# Side-chain substitutions in a minibinder for a *Bacillus* peptidase

The target was a *Bacillus* peptidase, or possibly one domain of it.

Target sequence: MNEKERMQKNIVDGIITAFNKLRVSIGDKCAYTSYLTKELLQKKYGINAELKAGELIFNPMILPLVYRWDPPYEFHMWVKLDDEIIDIAPVGLTQRQEFEDGGVYFKYRDVCIPVVWEKNPYDGRRYSEVENGVKQIEPPVDEDIYQKLYQCASDFIDECNNRLK

Starting binder sequence: LKEEMKELMRKLYQGNITEENIEKAEKIVLTVEDQSDPEVIEFREYLKKTKEKVRRTKGKLSEEEKFMFVNKVLKFFVEKFGLGR

Predicted complex (target, then binder):
């Protein structure tokens, strides 16, 4: 596994582990995962990435779910690093109430939704950036929860990097 | 290997569930270290059955069959190879 792949794995696993340990639902926390991704890239690897906000459309054959631009009620947020899209939160979408028995997405409860960290998402989902969209969305408003998530993910990454010494 | 899996998944998500693309999945599965794992054995059998069906029907799978196949392949790649993590 090359150095880029190890960084990607460490960040993705660190963020997901943090949400699991703190028992915070990840599927509807795209702003949290986006800010965490940007900060961890900077603090652990010295890499500067951009926050983006807008719309996300999944392939309707797989999941007929869309995120339309209607803040604060509906929107999507992700990270852009060079030409790559980084989007972690959707891995937890099927844990939402809409996917339980009686929910509108119950038929899709077993859908496997991958993390995106590439230029062209292979599952065919499409991102549409809204100009200056990030400025219209409040950052994670619960600072205590954010800092706990960050510290947990940061400790995970530090432990991973120490094992390589 | 991860880029190879991603390119295969892209073709499968486009509906290109062909004998050739199923054979690519079979080759990737053969790289799993523990071939005696029941999950690996079950998945290889599923690939074989799907390949035979594709051959018999000349590629005519229903939309539901395509969805199930793509989802099962991705789930296996995620669980055994960490694709998408």
């Amino acid at each position: 596994m090359n150095e880029k792949e190890r960084m990607q794995k460490n960040i993705v696993d660190g963020i997901i582990t943090a949400f699991n340990k703190l028992r915070v639902s990840i599927g509807d926390k795209c702003a949290y995962t986006s800010y965490l991704t940007k900060e961890l890239l900077q603090k652990k690897y010295g890499i500067n990435a951009e926050l983006k906000a807008g719309e996300l459309i999944f392939n309707p054959m797989i999941l007929p779910l869309v995120y339309r631009w209607d803040p604060p009620y509906e929107f999507h947020m992700w990270v852009k690093l060079d030409d790559e899209i980084i989007d972690i939160a959707p891995v937890g979408l099927t844990q939402r109430q809409e996917f339980e028995d009686g929910g509108v997405y119950f038929k899709y409860r077993d859908v496997c939704i991958p993390v995106v960290w590439e230029k062209n998402p292979y599952d065919g989902r499409r991102y549409s950036e809204v100009e200056n969209g990030v400025k219209q969305i409040e950052p994670p408003v619960d600072e205590d929860i954010y800092q706990k998530l960050y510290q947990c993910a940061s400790d995970f990454i530090d432990e991973c990097n120490n094992r390589l010494k | 290997l991860k880029e190879e899996m991603k390119e295969l998944m892209r073709k499968l998500y486009q509906g290109n569930i062909t004998e050739e693309n199923i054979e690519k999945a079979e080759k990737i599965v053969l790289t799993v270290e523990d071939q005696s794992d029941p999950e690996v054995i079950e998945f290889r059998e599923y690939l074989k059955k799907t390949k035979e069906k594709v051959r018999r029907t000349k590629g005519k799978l229903s939309e539901e069959e395509k969805f199930m196949f793509v989802n099962k392949v991705l789930k296996f790649f995620v669980e055994k190879f960490g694709l998408g993590r």

All structures and binding outcomes described here were computational predictions, and none was measured.

## Round 1

The binder received two substitutions, M to V at position 9 and F to Y at position 67, and scored level with the starting design, which remained the incumbent. In the first helix, the shorter V9 still rested against target Y122, as methionine had. In the fourth helix, Y67 kept the phenylalanine's contact with target I62 but lost that with V111, and its added hydroxyl formed no hydrogen bond to the target.

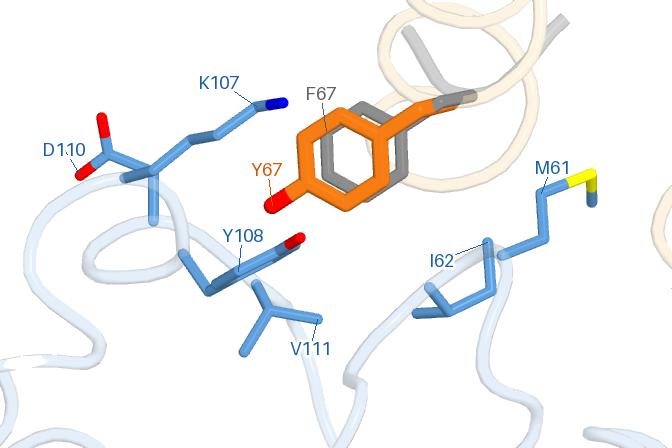
F to Y at position 67 near target I62 and V111, with the old side chain in gray, the new one in orange and target residues in blue. Dashes in these pictures mark polar contacts in a single prediction; a bond that most other predictions lack is treated as absent in the text.

## Round 2

Changing K to P at position 6 and R to Q at position 10 gave a variant that scored below the incumbent. Both first-helix positions still touched target Y122, but the salt bridge from binder K6 to target E118 disappeared, as did the hydrogen bond from binder R10 to the target's N120 backbone. Either loss could have mattered, and proline may also have strained the helix.

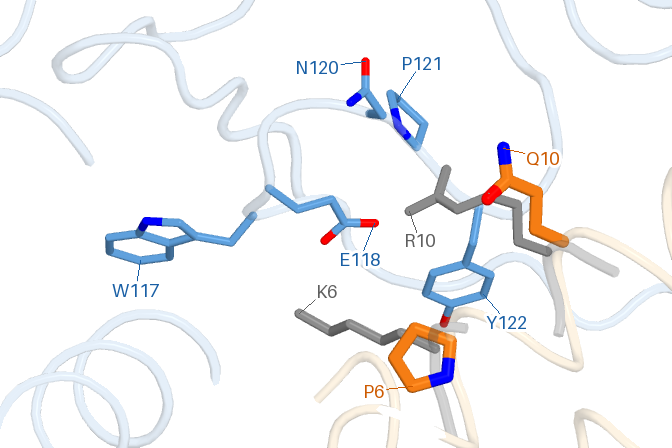
K to P at position 6 and R to Q at position 10, with target E118, N120 and Y122.

## Round 3

With K to Y at position 6 and G to A at position 84, the design scored far below the incumbent. It had no reliable bound arrangement from which to read contacts. Tyrosine could not supply the charge that had paired with target E118. Alanine may have restricted the binder's C-terminal loop, where G84 had made a backbone hydrogen bond with target V115.

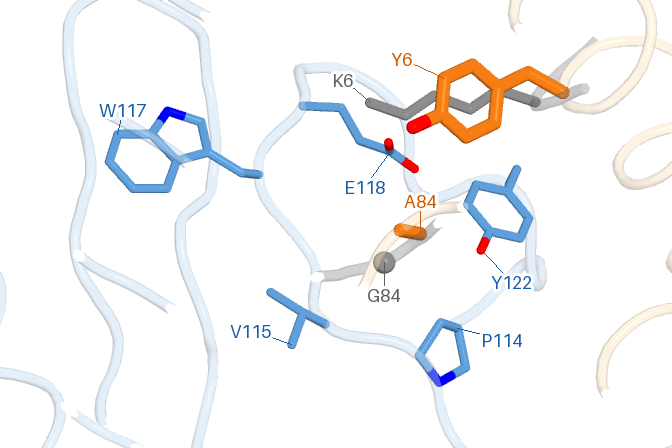
K to Y at position 6 and G to A at position 84, with target V115, E118 and Y122.

## Round 4

The substitutions N to Y at position 71 and R to I at position 85 scored far below the incumbent, and the binder's placement became uncertain. From the fourth helix, binder N71 had hydrogen-bonded to the backbone of target D110 and C112, a role poorly suited to a bulky ring. The terminal R85 had formed a salt bridge with target D13, which isoleucine could not reproduce.

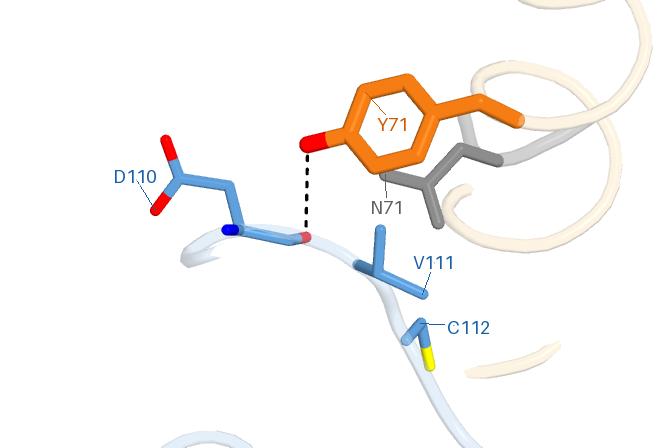
N to Y at position 71, with target D110, V111 and C112.

## Round 5

A variant carrying N to L at position 71 and R to V at position 85 scored below the incumbent. Binder L71 preserved the contact with target V111 but, lacking an amide, lost both hydrogen bonds. Binder V85 lay against target Q8, K9 and V12 instead of D13 and I16, while binder L74 lost touch with target P114. Nonpolar contact apparently did not compensate for the missing polar interactions.

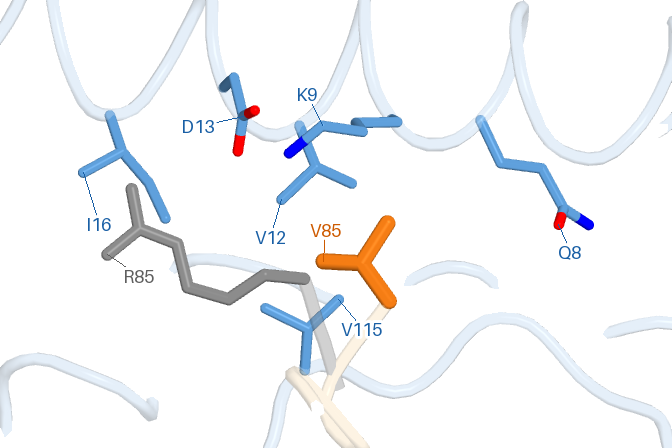
R to V at position 85, with target Q8, K9, V12, D13 and I16.

## Round 6

Substituting K to R at position 6 and R to Y at position 10 produced a design that scored below the incumbent. As in round 2, both residues stayed against target Y122 while the links to target E118 and N120 vanished. Arginine at position 6 kept the positive charge without forming the salt bridge, suggesting that side-chain geometry mattered too.

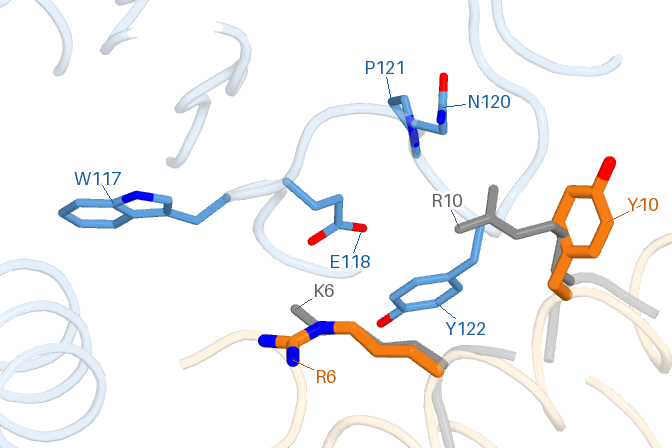
K to R at position 6 and R to Y at position 10, with target E118, N120 and Y122.

## Round 7

The binder with K to F at position 6 and L to I at position 83 scored below the incumbent. Binder F6 leaned on target Y122 but offered no charge to E118. In the C-terminal loop, isoleucine, which branches closer to the backbone than leucine, only grazed Y122. Both losses plausibly contributed.

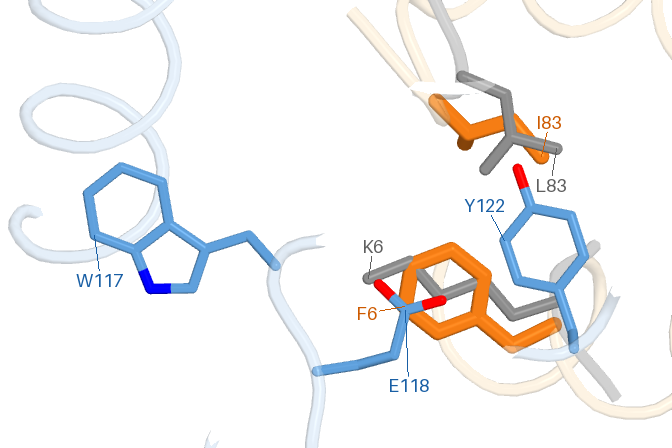
K to F at position 6 and L to I at position 83, with target E118 and Y122.

## Round 8

Two fourth-helix substitutions, V to T at position 70 and L to A at position 74, scored far above the incumbent, and both were carried forward. Binder V70 had made no consistent target contact, and T70 merely brushed target I62. Binder A74 kept the leucine's contact with target C112 but no longer reached P114. These contacts did not explain so large a gain. A smaller side chain may have let the helix settle more comfortably, but neither substitution was tested alone.

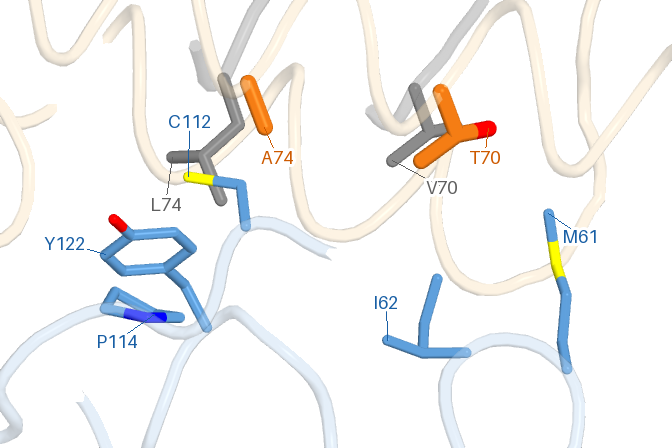
V to T at position 70 and L to A at position 74, with target I62, C112 and P114.

## Round 9

Combining G to L at position 15 with F to Y at position 67 gave a design that scored above the incumbent and replaced it. In the loop after the first helix, glycine had scarcely reached target M61, whereas leucine packed against both M61 and I62, a good chemical match for these hydrophobic residues. Binder Y67 retained contact with target I62 and Y108, gave up V111 and added a hydrogen bond to the I62 backbone. Elsewhere, binder Y13 gained a hydrogen bond to the target's C112 backbone, and binder N71 lost its bond to target D110.

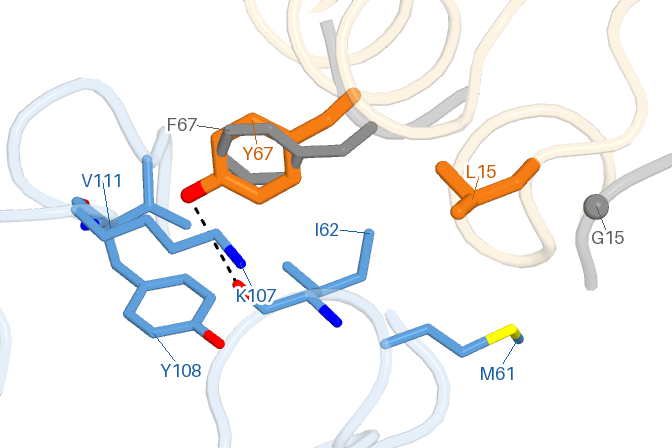
G to L at position 15 and F to Y at position 67, with target M61, I62 and Y108.

## Round 10

The substitutions L to M at position 83 and R to F at position 85 scored below the new incumbent. The binder's tail rearranged: M83 left target Y122 for I16, V91 and V115, while F85 moved onto Y122. The salt bridge to target D13 and the backbone bond from binder G84 to target V115 were lost. Binder K2 gained a hydrogen bond to target Q8, and binder Y13 reached target P114, but these additions seemingly fell short of the losses.

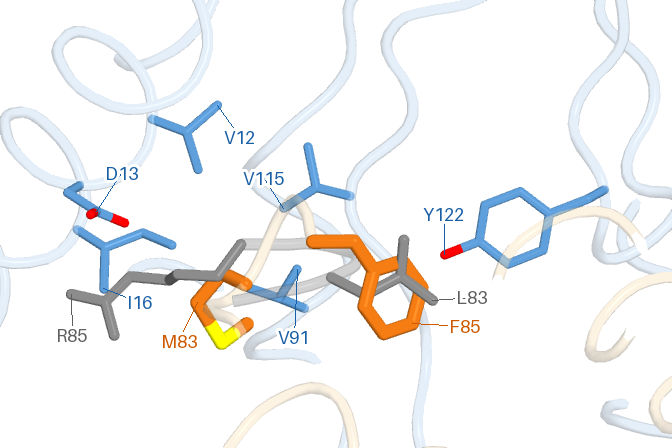
L to M at position 83 and R to F at position 85, with target D13, I16, V115 and Y122, and the old binder overlaid on the new pose.

## Round 11

With K to H at position 6 and Y to T at position 13, the variant scored far below the incumbent. Binder H6 replaced the salt bridge to target E118 with a hydrogen bond and left Y122. In the same helix, T13 kept the tyrosine's backbone bond to target N59 and its contacts with I62, Y122 and D123, but no longer bonded to the C112 backbone, probably for lack of reach. The tail also shifted, with binder G84 pairing with target W117 instead of V115 and binder R85 leaving target I16.

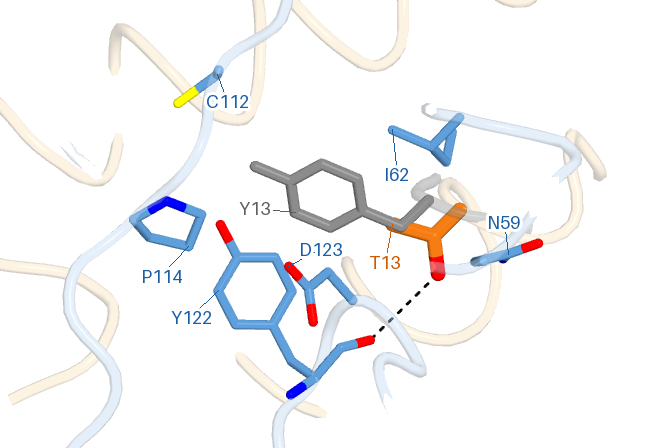
Y to T at position 13, with target N59, I62, C112, Y122 and D123.

## Round 12

Introducing Y to K at position 13 and L to W at position 83 yielded a design that scored far below the incumbent. No dependable complex emerged, so the explanation was tentative. Lysine put a flexible, charged chain where a ring had packed against target I62, Y122 and D123, and tryptophan may have fitted poorly into the leucine's place beside Y122.

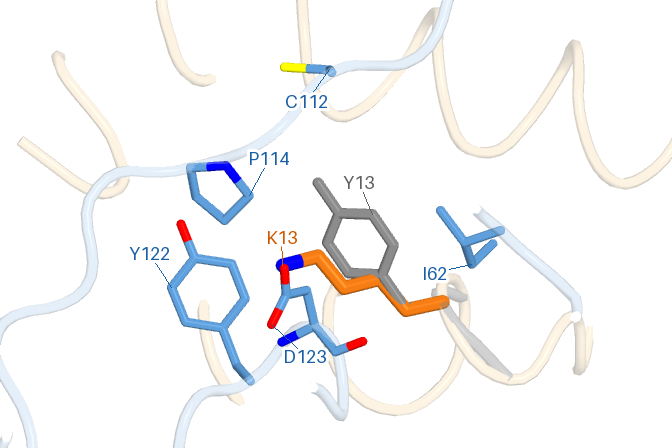
Y to K at position 13, with the variant overlaid on the earlier pose near target I62, C112 and Y122.

## Round 13

The pair Y to F at position 67 and M to I at position 68 scored about the same as the incumbent and was not retained. Without the hydroxyl, binder F67 lost the hydrogen bond to target I62 but still packed against I62 and Y108 and regained V111. Neither residue at position 68 touched the target consistently. The salt bridge from binder R85 to target D13 also disappeared, so it was apparently not essential.

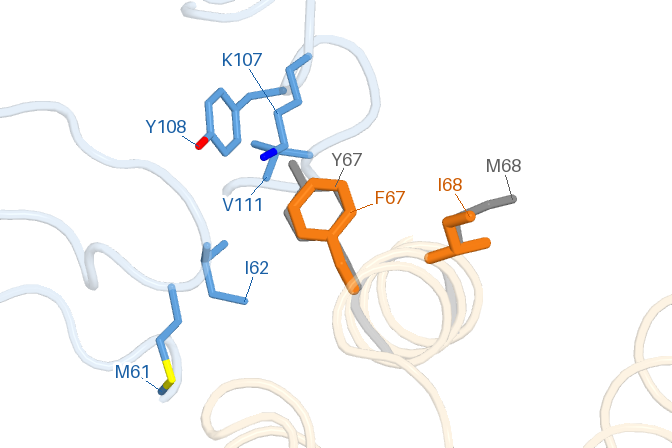
Y to F at position 67 and M to I at position 68, with target I62, Y108 and V111.

## Round 14

A design with S to T at position 62 and Y to F at position 67 scored on a par with the incumbent, which stayed in place. The binder's loop position 62 made no lasting target contact in either form. Binder F67 again lacked the hydrogen bond but touched target I62, Y108, D110 and V111, and binder M68 reached target D110. With rounds 1 and 13, this suggested that the hydroxyl was dispensable and that L15 was the likelier source of the gain in round 9.

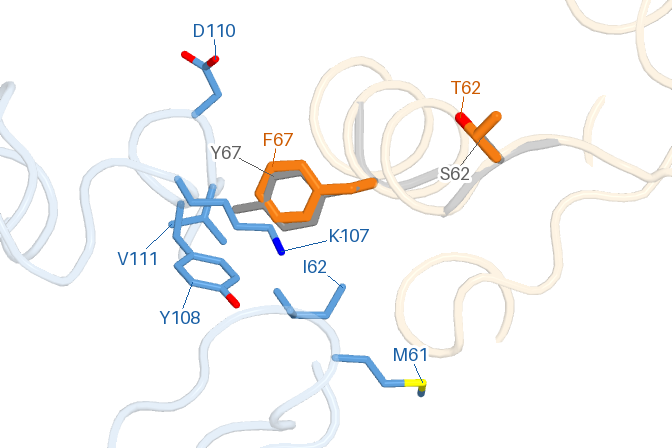
S to T at position 62 and Y to F at position 67, with target I62, Y108, D110 and V111.

## Round 15

The variant bearing Y to I at position 67 and G to L at position 84 scored far below the incumbent. Binder I67 lost target I62 and Y108 and only skimmed M61, consistent with a need for a ring's broad surface. Binder L84 preserved the backbone bond to target V115 and added contacts with P114 and Y122, although binder R85 left target I16. Losing the ring was the more evident cost, but the two effects could not be separated.

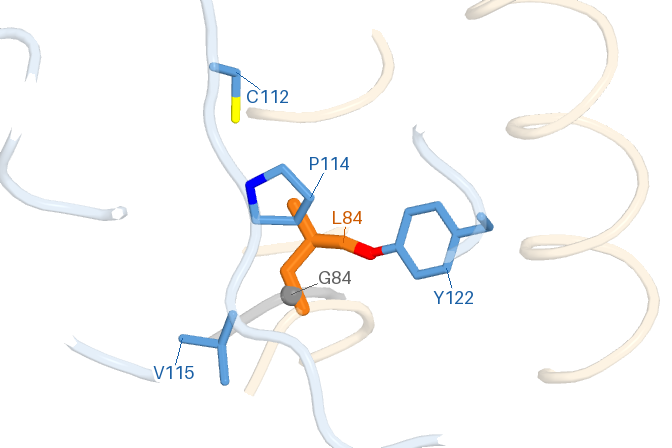
G to L at position 84, with target P114, V115 and Y122.

## Round 16

With Y to L at position 13 and L to E at position 83, the binder scored far below the incumbent and could not be placed with confidence. Leucine lacked both the flat ring and the hydroxyl that had suited the site among target I62, C112 and Y122. Glutamate introduced a charge where binder L83 had made a nonpolar contact with target Y122. Either could have disrupted the interface.

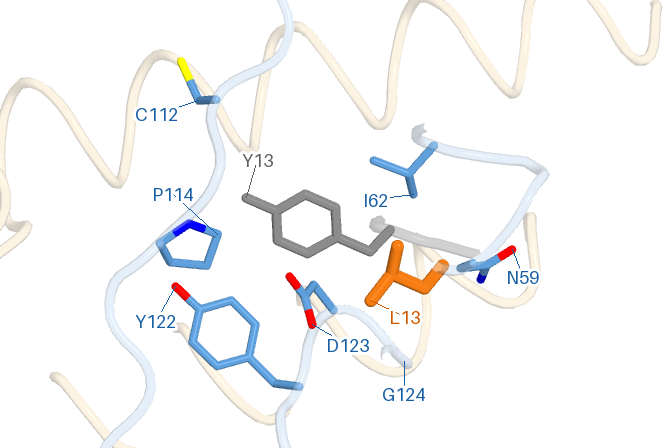
Y to L at position 13, with target I62, C112, Y122 and D123.

## Round 17

The substitutions K to R at position 75 and R to F at position 85 scored below the incumbent. In the fourth helix, R75 kept the lysine's hydrogen bond to the target's D110 backbone and its contact with C112, but lost the salt bridge to D110. Binder F85 left target D13 and I16 to spread across Q8, K9, V12, V115 and W117. As in round 10, the backbone bond from binder G84 to target V115 was lost, suggesting that a terminal ring displaced the tail.

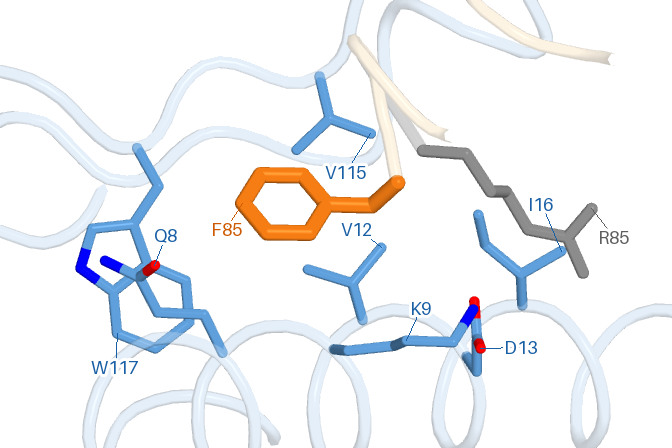
R to F at position 85, with target D13, I16, V12, V115 and W117.

## The final design and the target's preferences

The best design was the incumbent from round 9, which scored far above the start and had a confidently predicted interface. It carried G to L at position 15, F to Y at position 67, V to T at position 70 and L to A at position 74.

Final binder sequence: LKEEMKELMRKLYQLNITEENIEKAEKIVLTVEDQSDPEVIEFREYLKKTKEKVRRTKGKLSEEEKYMFTNKVAKFFVEKFGLGR

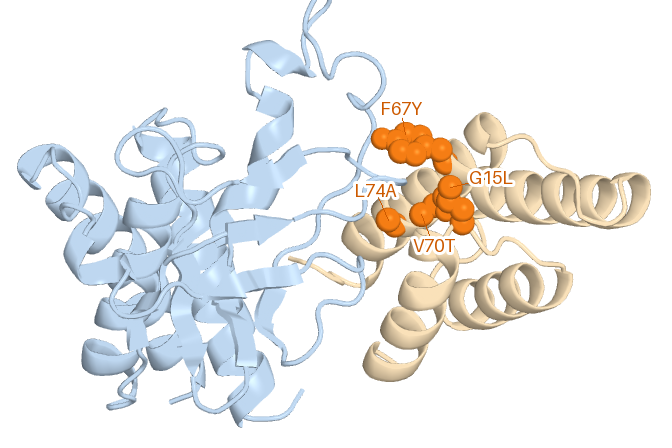
The final complex, with the target in pale blue, the binder in pale orange and side chains that differ from the start as orange spheres.

Because substitutions came in pairs, preferences at single positions remained inferences. Around target M61, I62 and Y108, the predictions favored leucine at binder position 15 and an aromatic ring, tyrosine or phenylalanine, at 67. They also favored threonine at 70 together with a small alanine at 74, facing target C112.

Around target Y122, the preferred binder residues were tyrosine at 13, whose replacements all accompanied large declines, and leucine at 83. Polar links came from K6 to target E118, R10 to target N120, N71 to target C112 and K75 to target D110. In the binder's tail, G84 paired with target V115 and R85 with target D13.

The predictions weighed against removing the rings at 13 and 67, putting nonpolar side chains at 71 or 85, and assuming that arginine could stand in for lysine. Additional hydrophobic contact was not enough to improve predicted binding when it came at the expense of these interactions.